Researcher: The target is a J domain-containing protein from a Gammaproteobacteria bacterium: MMNLTQCYKILDIKGNEDLSKIKRAFIKVALKHHPDKTSNDLDSNQRFIEAREAYDNIMKFKKLTG

The starting design is an antibody Fv: VH: EVQLVESGGGLVKPGGSLRLSCAASGFIFKLDDMSWVRQTPEKRLEWVATITFNGIVTYFPDSVQGRFTISRDNAKNSLYLQMNSLRAEDTAVYYCARVRFLGVMPTIDSWGQGTTVTVSS VL: DIVMTQTPLSLSVTPGQPASISCKSSQSLDLLEDFRFLNWYLQKPGQSPQLLIYLASKRFSGVPDRFSGSGSGTDFTLKISRVEAEDVGVYYCLQNFQEPYTFGGGTKVEIK

Backbone model:
């Protein structure tokens, strides 16, 4: 399981961003690596999965601390 | 073809518990997030829970937080909803739903047939 | 919570005529000016809901081109250019912009 520091690094954010900026960061990474946008190569699929996990972990943390 | 088949609904007293199951087929279950959505007798649709593809993160609205638990077994292609401390307002048809990224955002793109939960004295 | 308001509550439409359904949100569903987190579903009589439109305007696979979605910010519209008998049912909008994800109250479309 990724810690928050790893999650922030994957989305290229610092961690103090508001929710809108975090969503934008995720979309930026998702656009690069979405299976529909790539030739479905293993690296891109792995990066997309990592971005999904990073985003979900950050959103769960922000929901808890609120 | 995507198939989502819910089971486990029934009649239960207030304060009781039920466990719903959803059997999935026709897609690679472990790659998609999954949700439960319910439809009240008044035909309102309400999101109930989401679980990430790997089962690690779960999401709930305040109305069910602490009472419902969502889980999945990727080896069995199965999704579950444990419902505790049931109330009359939990009476609904419960749908299993697949969440797939269409473009860049998670979207419910497939729904099961539903299983009916009735909470009544 | 984001409140989703659909109008009208019901429509009675002559076959072959257009129909228009409004969905208004209590706050903007736009992100990056390009992404509108609004989806449309149809529940035909006796069936579960099915996806019609995602990202406000993109037709899901297999959805006829007589269905179109538009809008941004807080105001969204689903249009059916020529209503057919198979289009009968209840239409719902859904915002997936932020939790809790919330549906509109539904619009019943029927043939007169």
């Amino acid at each position: 399981m990724m810690n928050l520091t790893q999650c922030y690094k994957i989305l290229d954010i610092k961690g103090n961003e508001d929710l809108s900026k975090i969503k934008r960061a995720f979309i930026k990474v998702a656009l690069k690596h979405h299976p529909d946008k790539t030739s479905n190569d293993l690296d891109s699929n792995q990066r997309f999965i990592e971005a999904r996990e990073a985003y979900d972990n950050i959103m769960k943390f922000k929901k808890l601390t609120g | 073809e995507v198939q989502l088949v819910e089971s486990g609904g029934g009649l239960v007293k207030p304060g009781g518990s039920l466990r719903l199951s959803c059997a999935a087929s026709g897609f690679i279950f472990k790659l998609d997030d999954m949700s439960w959505v319910r439809q009240t007798p008044e035909k309102r649709l309400e999101w109930v829970a989401t679980i990430t593809f790997n089962g690690i993160v779960t999401y709930f609205p305040d109305s069910v937080q602490g009472r419902f638990t969502i889980s999945r077994d990727n080896a069995k292609n199965s999704l579950y909803l444990q419902m505790n401390s049931l109330r009359a307002e939990d009476t609904a048809v419960y749908y299993c739903a697949r969440v797939r990224f269409l473009g860049v955002m998670p979207t419910i793109d497939s729904w099961g047939q539903g299983t009916t939960v009735t909470v009544s004295s | 919570d984001i409140v989703m308001t659909q109008t009208p509550l019901s429509l009675s439409v002559t076959p072959g005529q257009p129909a228009s359904i409004s969905c208004k949100s209590s706050q903007s569903l736009d992100l990056l000016e390009d992404f509108r987190f609004l989806n449309w579903y149809l529940q035909k009589p006796g069936q579960s809901p099915q996806l019609l439109i995602y990202l406000a305007s993109k037709r899901f696979s297999g959805v006829p081109d007589r269905f179109s979605g538009s809008g941004s910010g807080t105001d969204f519209t689903l249009k059916i250019s020529r209503v057919e008998a198979e289009d009968v049912g209840v239409y719902y909008c859904l915002q997936n912009f932020q939790e809790p994800y919330t549906f509109g109250g539904g619009t019943k479309v029927e043939i007169k």

How does it sit?

Modeller: Structures and outcomes here are computed predictions, not measurements. H: and L: mark the antibody's heavy and light chains, each numbered sequentially; unprefixed residues are the target's.

H:Asp33 forms a salt bridge with Arg52, while H:Phe101 lies against Phe26, Phe48 and Arg52. H:Val104 covers the hydrophobic patch of Ile27, Ala30 and Leu31. CDR-H2 follows the helix bearing Asp56, and the light chain gathers around Lys23, Arg24 and Ile27.

Researcher: What happens with H:F53N, H:N54D, L:L31P and L:L32E?

Modeller: H:Phe53 rests on Ile49, Arg52 and Glu53, which H:Asn54 grazes. Both leucines touch Arg24 and Ile27, and L:Leu31 also Lys23. The variant is a poorer predicted binder, with no reliable placement. Losing three hydrophobic side chains probably removes useful packing.

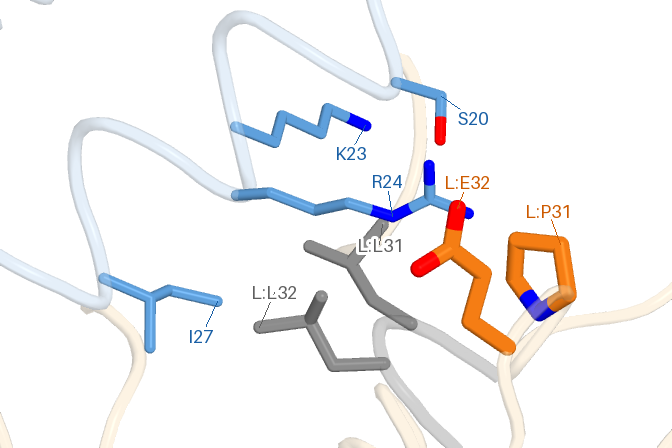
L:L32E and L:L31P are overlaid on the earlier pose near Ser20, Lys23, Arg24 and Ile27, with old side chains gray, new ones orange and target residues blue. Throughout, dashed lines are the polar contacts of just the one model drawn; the text follows the consensus of the predictions, so the two can differ.

Researcher: And H:F101Y with L:E99D?

Modeller: H:Phe101 meets Phe26, Phe48 and Arg52, and L:Glu99 pairs with Lys63. These mutations are predicted to strengthen binding, making this the current lead. Tyrosine keeps the ring's contacts, while the shorter aspartate loses the salt bridge, so the contacts leave the gain unexplained.

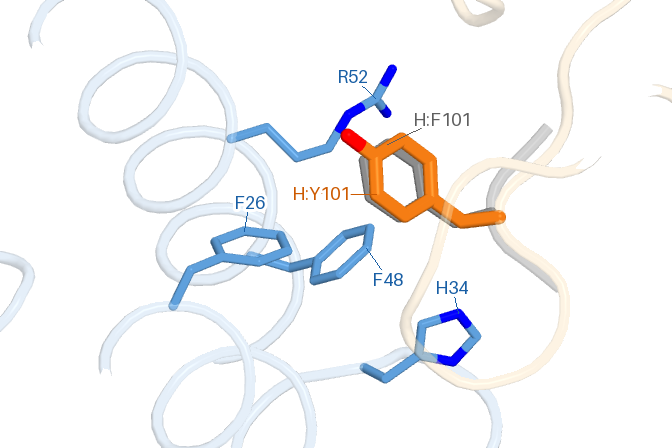
H:F101Y is shown beside Phe26, His34, Phe48 and Arg52.

Researcher: What about H:D33R and L:F97H?

Modeller: H:Asp33 pairs with Arg52, and L:Phe97 makes a backbone hydrogen bond to Lys23. The combination is predicted to be severely damaging, and no dependable pose emerges. Arginine facing Arg52 suggests charge repulsion, though the histidine may contribute.

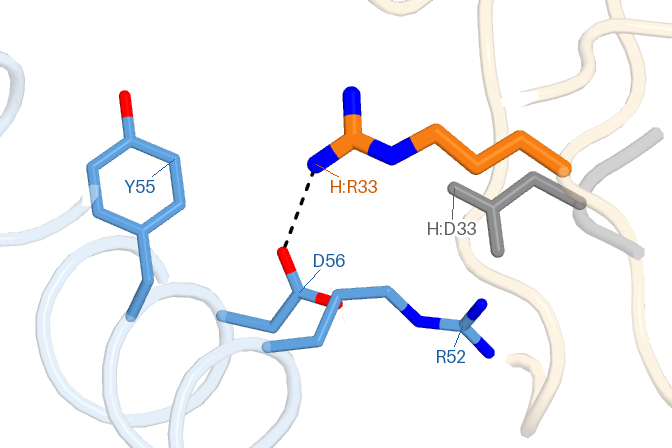
H:D33R appears with Arg52, Tyr55 and Asp56.

Researcher: How do H:F53Y, H:T58H and H:Y101L fare?

Modeller: H:Phe53 touches Arg52 and Glu53, H:Thr58 has a backbone hydrogen bond to Lys63, and H:Tyr101 meets Phe26, Phe48 and Arg52. Predicted binding weakens sharply, leaving the pose uncertain. Leucine may fit poorly where a flat ring lay, but its effect is not isolated.

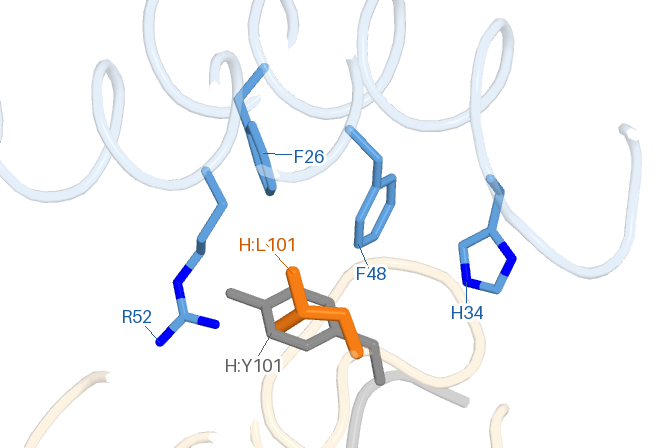
H:Y101L is drawn among Phe26, His34, Phe48 and Arg52.

Researcher: What comes of L:L32M, L:F35Y and L:D99E?

Modeller: L:Leu32 touches Arg24, L:Phe35 covers Ile27 and Leu31, and L:Asp99 has no stable partner. This trial is predicted to be advantageous and becomes the current lead. Methionine reaches both Arg24 and Ile27, tyrosine keeps only Ile27, and the restored glutamate grazes Lys63. Flexible methionine may fit the helix surface better.

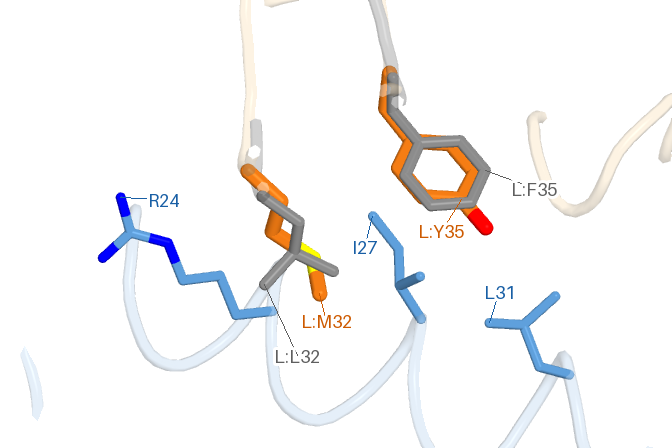
L:L32M and L:F35Y are shown with Arg24, Ile27 and Leu31.

Researcher: And H:L31Q, H:T52S, H:N54F and L:Y35K?

Modeller: H:Leu31 makes a backbone hydrogen bond to Arg52, H:Thr52 rests on Asp56, H:Asn54 brushes Glu53, and L:Tyr35 touches Ile27. Binding is predicted to weaken. The backbone bond survives, phenylalanine meets Glu53, lysine shifts to Leu31 and L:Met32 gains Lys28, but serine scarcely reaches Asp56. Putting a charge beside the hydrophobic patch may outweigh the added contacts.

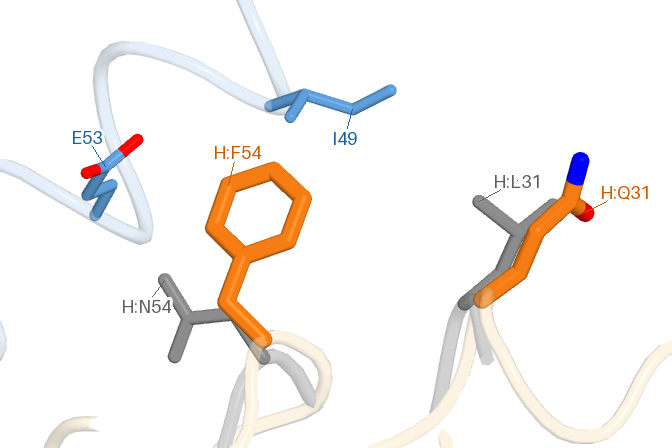
H:N54F and H:L31Q appear near Ile49 and Glu53.

Researcher: What do H:G103S, H:M105I and L:F97L do?

Modeller: H:Gly103 skims His34, H:Met105 touches Ile27, and L:Phe97 has its backbone bond to Lys23. The result is a better predicted binder and becomes the current lead. Serine has no lasting contact, while isoleucine and leucine keep their predecessors' partners. L:Phe37 gains Lys23 and H:Val104 loses Ile27, so repacking may be responsible.

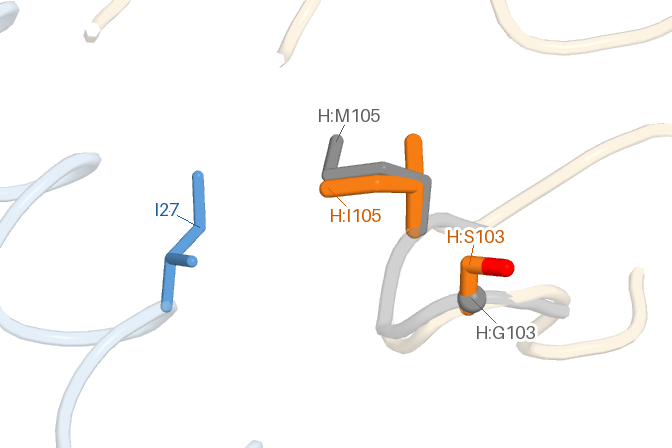
H:M105I and H:G103S are drawn with Ile27.

Researcher: How about H:I56K, H:V104G and L:Y35P?

Modeller: H:Ile56 grazes Asn57 and Lys60, H:Val104 covers Ala30, Leu31 and His34, and L:Tyr35 meets Ile27. This is a far poorer predicted binder, without a trustworthy pose. Glycine and proline probably strip packing from the hydrophobic patch and may reshape their loops.

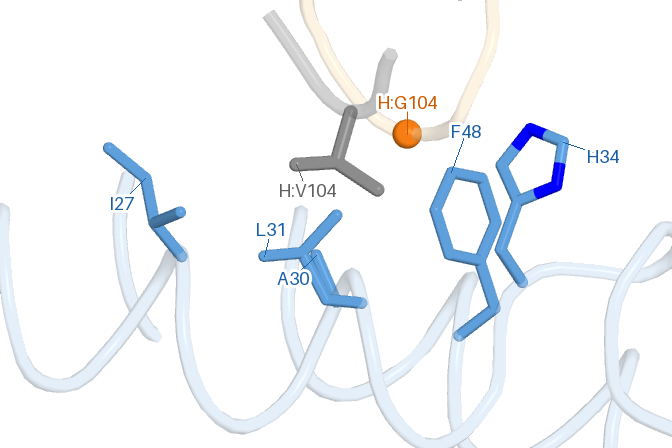
H:V104G is shown against Ile27, Ala30, Leu31, His34 and Phe48.

Researcher: And H:L31V, H:D32F, H:Y59K and H:I105L?

Modeller: H:Leu31 has its backbone bond to Arg52, which H:Asp32 brushes; H:Tyr59 hydrogen-bonds to Asp56, and H:Ile105 touches Ile27. The set is predicted to be damaging. Valine and leucine preserve the old contacts, and valine, phenylalanine and H:Tyr101 all gain Asp43. However, the Asp56 hydrogen bond disappears and H:Val104 loses His34, which may cost more.

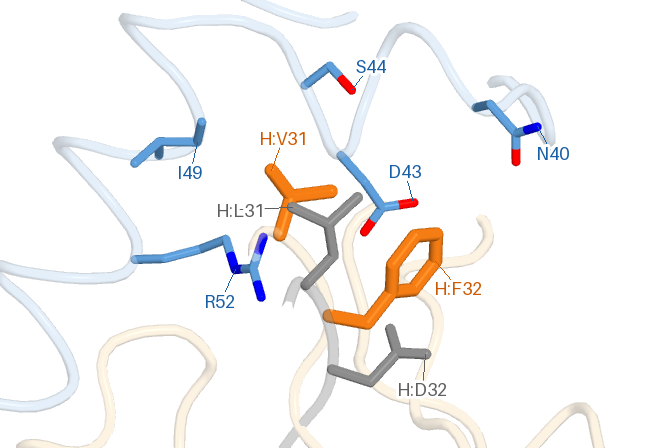
H:L31V and H:D32F appear with Asp43, Ile49 and Arg52.

Researcher: What follows from H:I28T, H:V99G, H:R100K and L:E33P?

Modeller: None of the old residues touches the target consistently. Together the mutations are predicted to strengthen binding, and they join the current lead. The replacements make no steady contact either, but H:Val104 regains Ile27 and L:Leu31 reaches Ser20. Glycine and proline change backbone flexibility, so the benefit may come through loop shape.

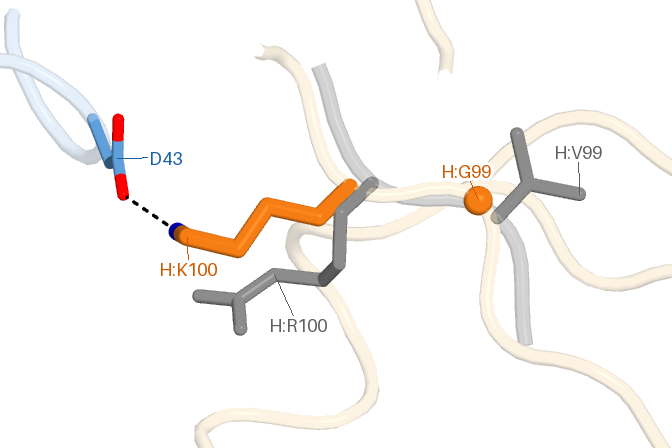
H:R100K and H:V99G are shown with Asp43.

Researcher: What about H:L31R, H:V104A, L:L31R and L:F37D?

Modeller: H:Leu31 bonds to Arg52, and H:Val104 spans Ile27, Ala30, Leu31, His34 and Phe48. L:Leu31 touches Ser20, Lys23 and Arg24, and L:Phe37 meets Lys23. Predicted binding is weaker. Alanine loses His34 and Phe48, L:Arg31 trades Ser20 and Arg24 for Ile27, and Lys23 loses both the ring and its bond with L:Leu97. Gains such as H:Arg31 on Ile49 apparently cannot compensate.

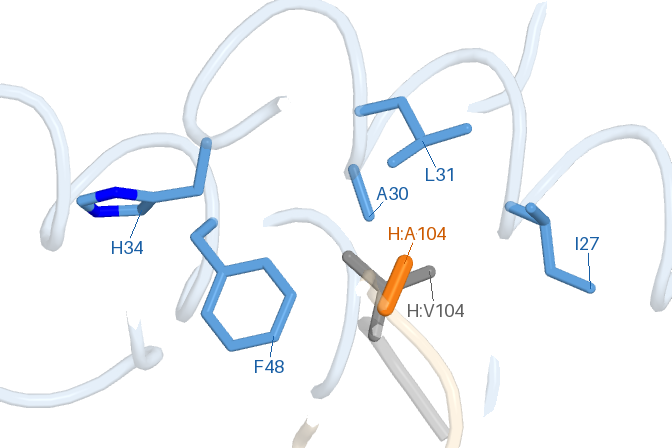
H:V104A is drawn beside Ile27, Ala30, Leu31, His34 and Phe48.

Researcher: How do H:L31Q, H:D32Y, H:T52H and H:V57E compare?

Modeller: H:Leu31 bonds to Arg52 and H:Asp32 grazes it. H:Thr52 and H:Val57 rest on Asp56, the valine also on Lys60. The trial is predicted to be highly damaging and yields no reliable pose. Histidine could crowd Asp56, while glutamate could repel it.

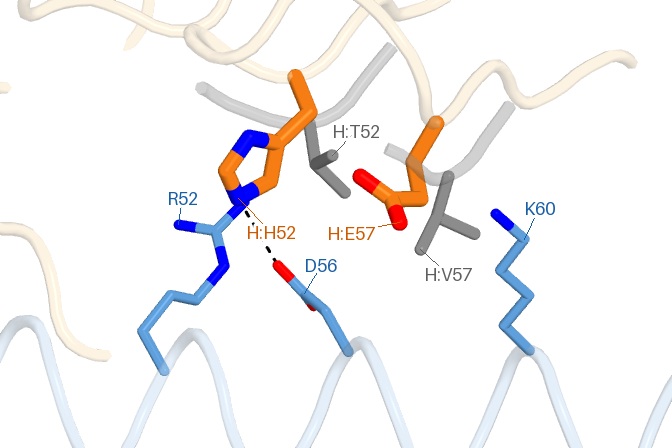
H:V57E and H:T52H appear near Arg52, Asp56 and Lys60.

Researcher: And H:V57A, H:S103L and L:Y101K?

Modeller: Only H:Val57 has steady partners, Asp56 and Lys60. These mutations are predicted to be tolerated, with essentially no change, so the current lead stays. Alanine just brushes Asp56, and the other two remain uninvolved. The valine's packing therefore seems dispensable.

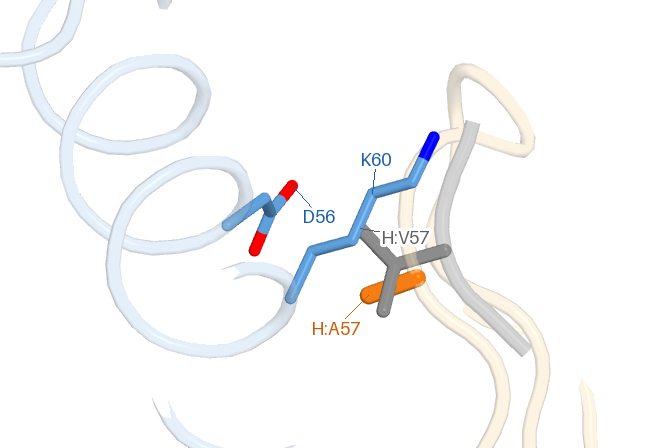
H:V57A is shown with Asp56 and Lys60.

Researcher: What happens with H:S103H, H:V104D and L:L31S?

Modeller: H:Ser103 lacks a stable contact, H:Val104 covers the hydrophobic patch, and L:Leu31 lies along Ser20, Lys23 and Arg24. Binding is predicted to weaken greatly, with no convincing placement. Burying aspartate against nonpolar side chains is probably costly, and serine offers less packing than leucine.

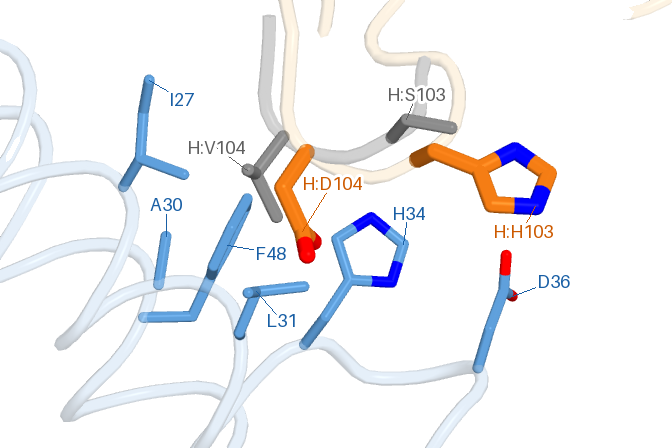
H:V104D and H:S103H are drawn with Ile27, Ala30, Leu31, His34, Asp36 and Phe48.

Researcher: And H:L31Y, H:D33L, H:I56L and L:F37S?

Modeller: H:Leu31 and H:Asp33 engage Arg52, though the aspartate also sits near like-charged Asp56. H:Ile56 skims Asn57 and Lys60, and L:Phe37 touches Lys23. The variant is a much poorer predicted binder. Tyrosine keeps the backbone bond and H:Leu56 settles against Asp56, Asn57 and Lys60, but the salt bridge vanishes, serine loses Lys23, and CDR-H3 packs less fully. Those losses probably dominate.

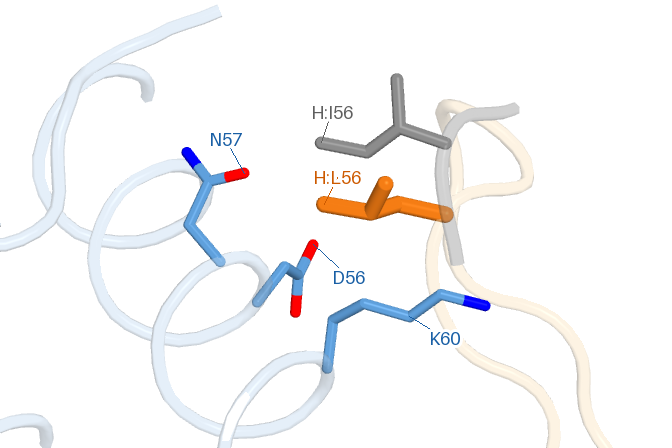
H:I56L appears beside Asp56, Asn57 and Lys60.

Researcher: Which design is best overall?

Modeller: The current lead, a far better predicted binder than the start, with a confidently modelled interface. It carries H:I28T, H:V99G, H:R100K, H:F101Y, H:G103S, H:M105I, L:L32M, L:E33P, L:F35Y and L:F97L.

Its sequence is: VH: EVQLVESGGGLVKPGGSLRLSCAASGFTFKLDDMSWVRQTPEKRLEWVATITFNGIVTYFPDSVQGRFTISRDNAKNSLYLQMNSLRAEDTAVYYCARGKYLSVIPTIDSWGQGTTVTVSS VL: DIVMTQTPLSLSVTPGQPASISCKSSQSLDLMPDYRFLNWYLQKPGQSPQLLIYLASKRFSGVPDRFSGSGSGTDFTLKISRVEAEDVGVYYCLQNLQEPYTFGGGTKVEIK

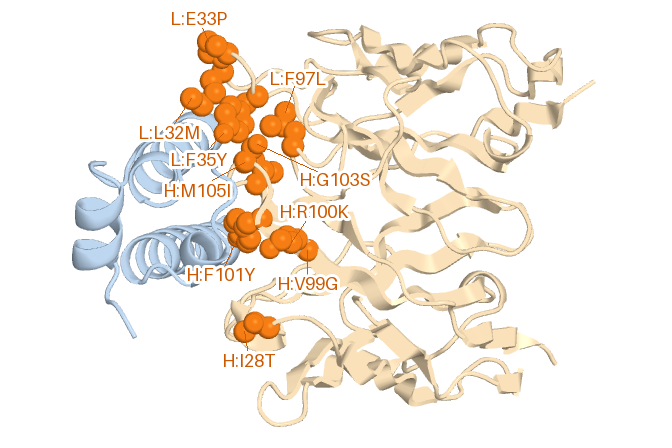
The final complex shows the target in pale blue and the binder in pale orange, with side chains that differ from the start as orange spheres.

Researcher: What does this target want from a binder?

Modeller: The mutations come in groups, so individual preferences are inferences. The predictions favor H:Asp33 opposite Arg52, an aromatic ring at H:101 against Phe26 and Phe48, and H:Val104 on the hydrophobic patch. They also favor hydrophobic or aromatic side chains at H:53 along Ile49 to Glu53, at H:105, L:32 and L:35 around Ile27, and at L:31 and L:37 beside Lys23. Loop residues outside the interface appear to matter too.

They disfavor removing or reversing the H:33 charge, shrinking or charging H:104, placing charges or proline at those light-chain packing sites, and confronting Asp56 with bulk at H:52 or an acid at H:57. Extra contacts at the rim are not predicted to make up for losses at the core.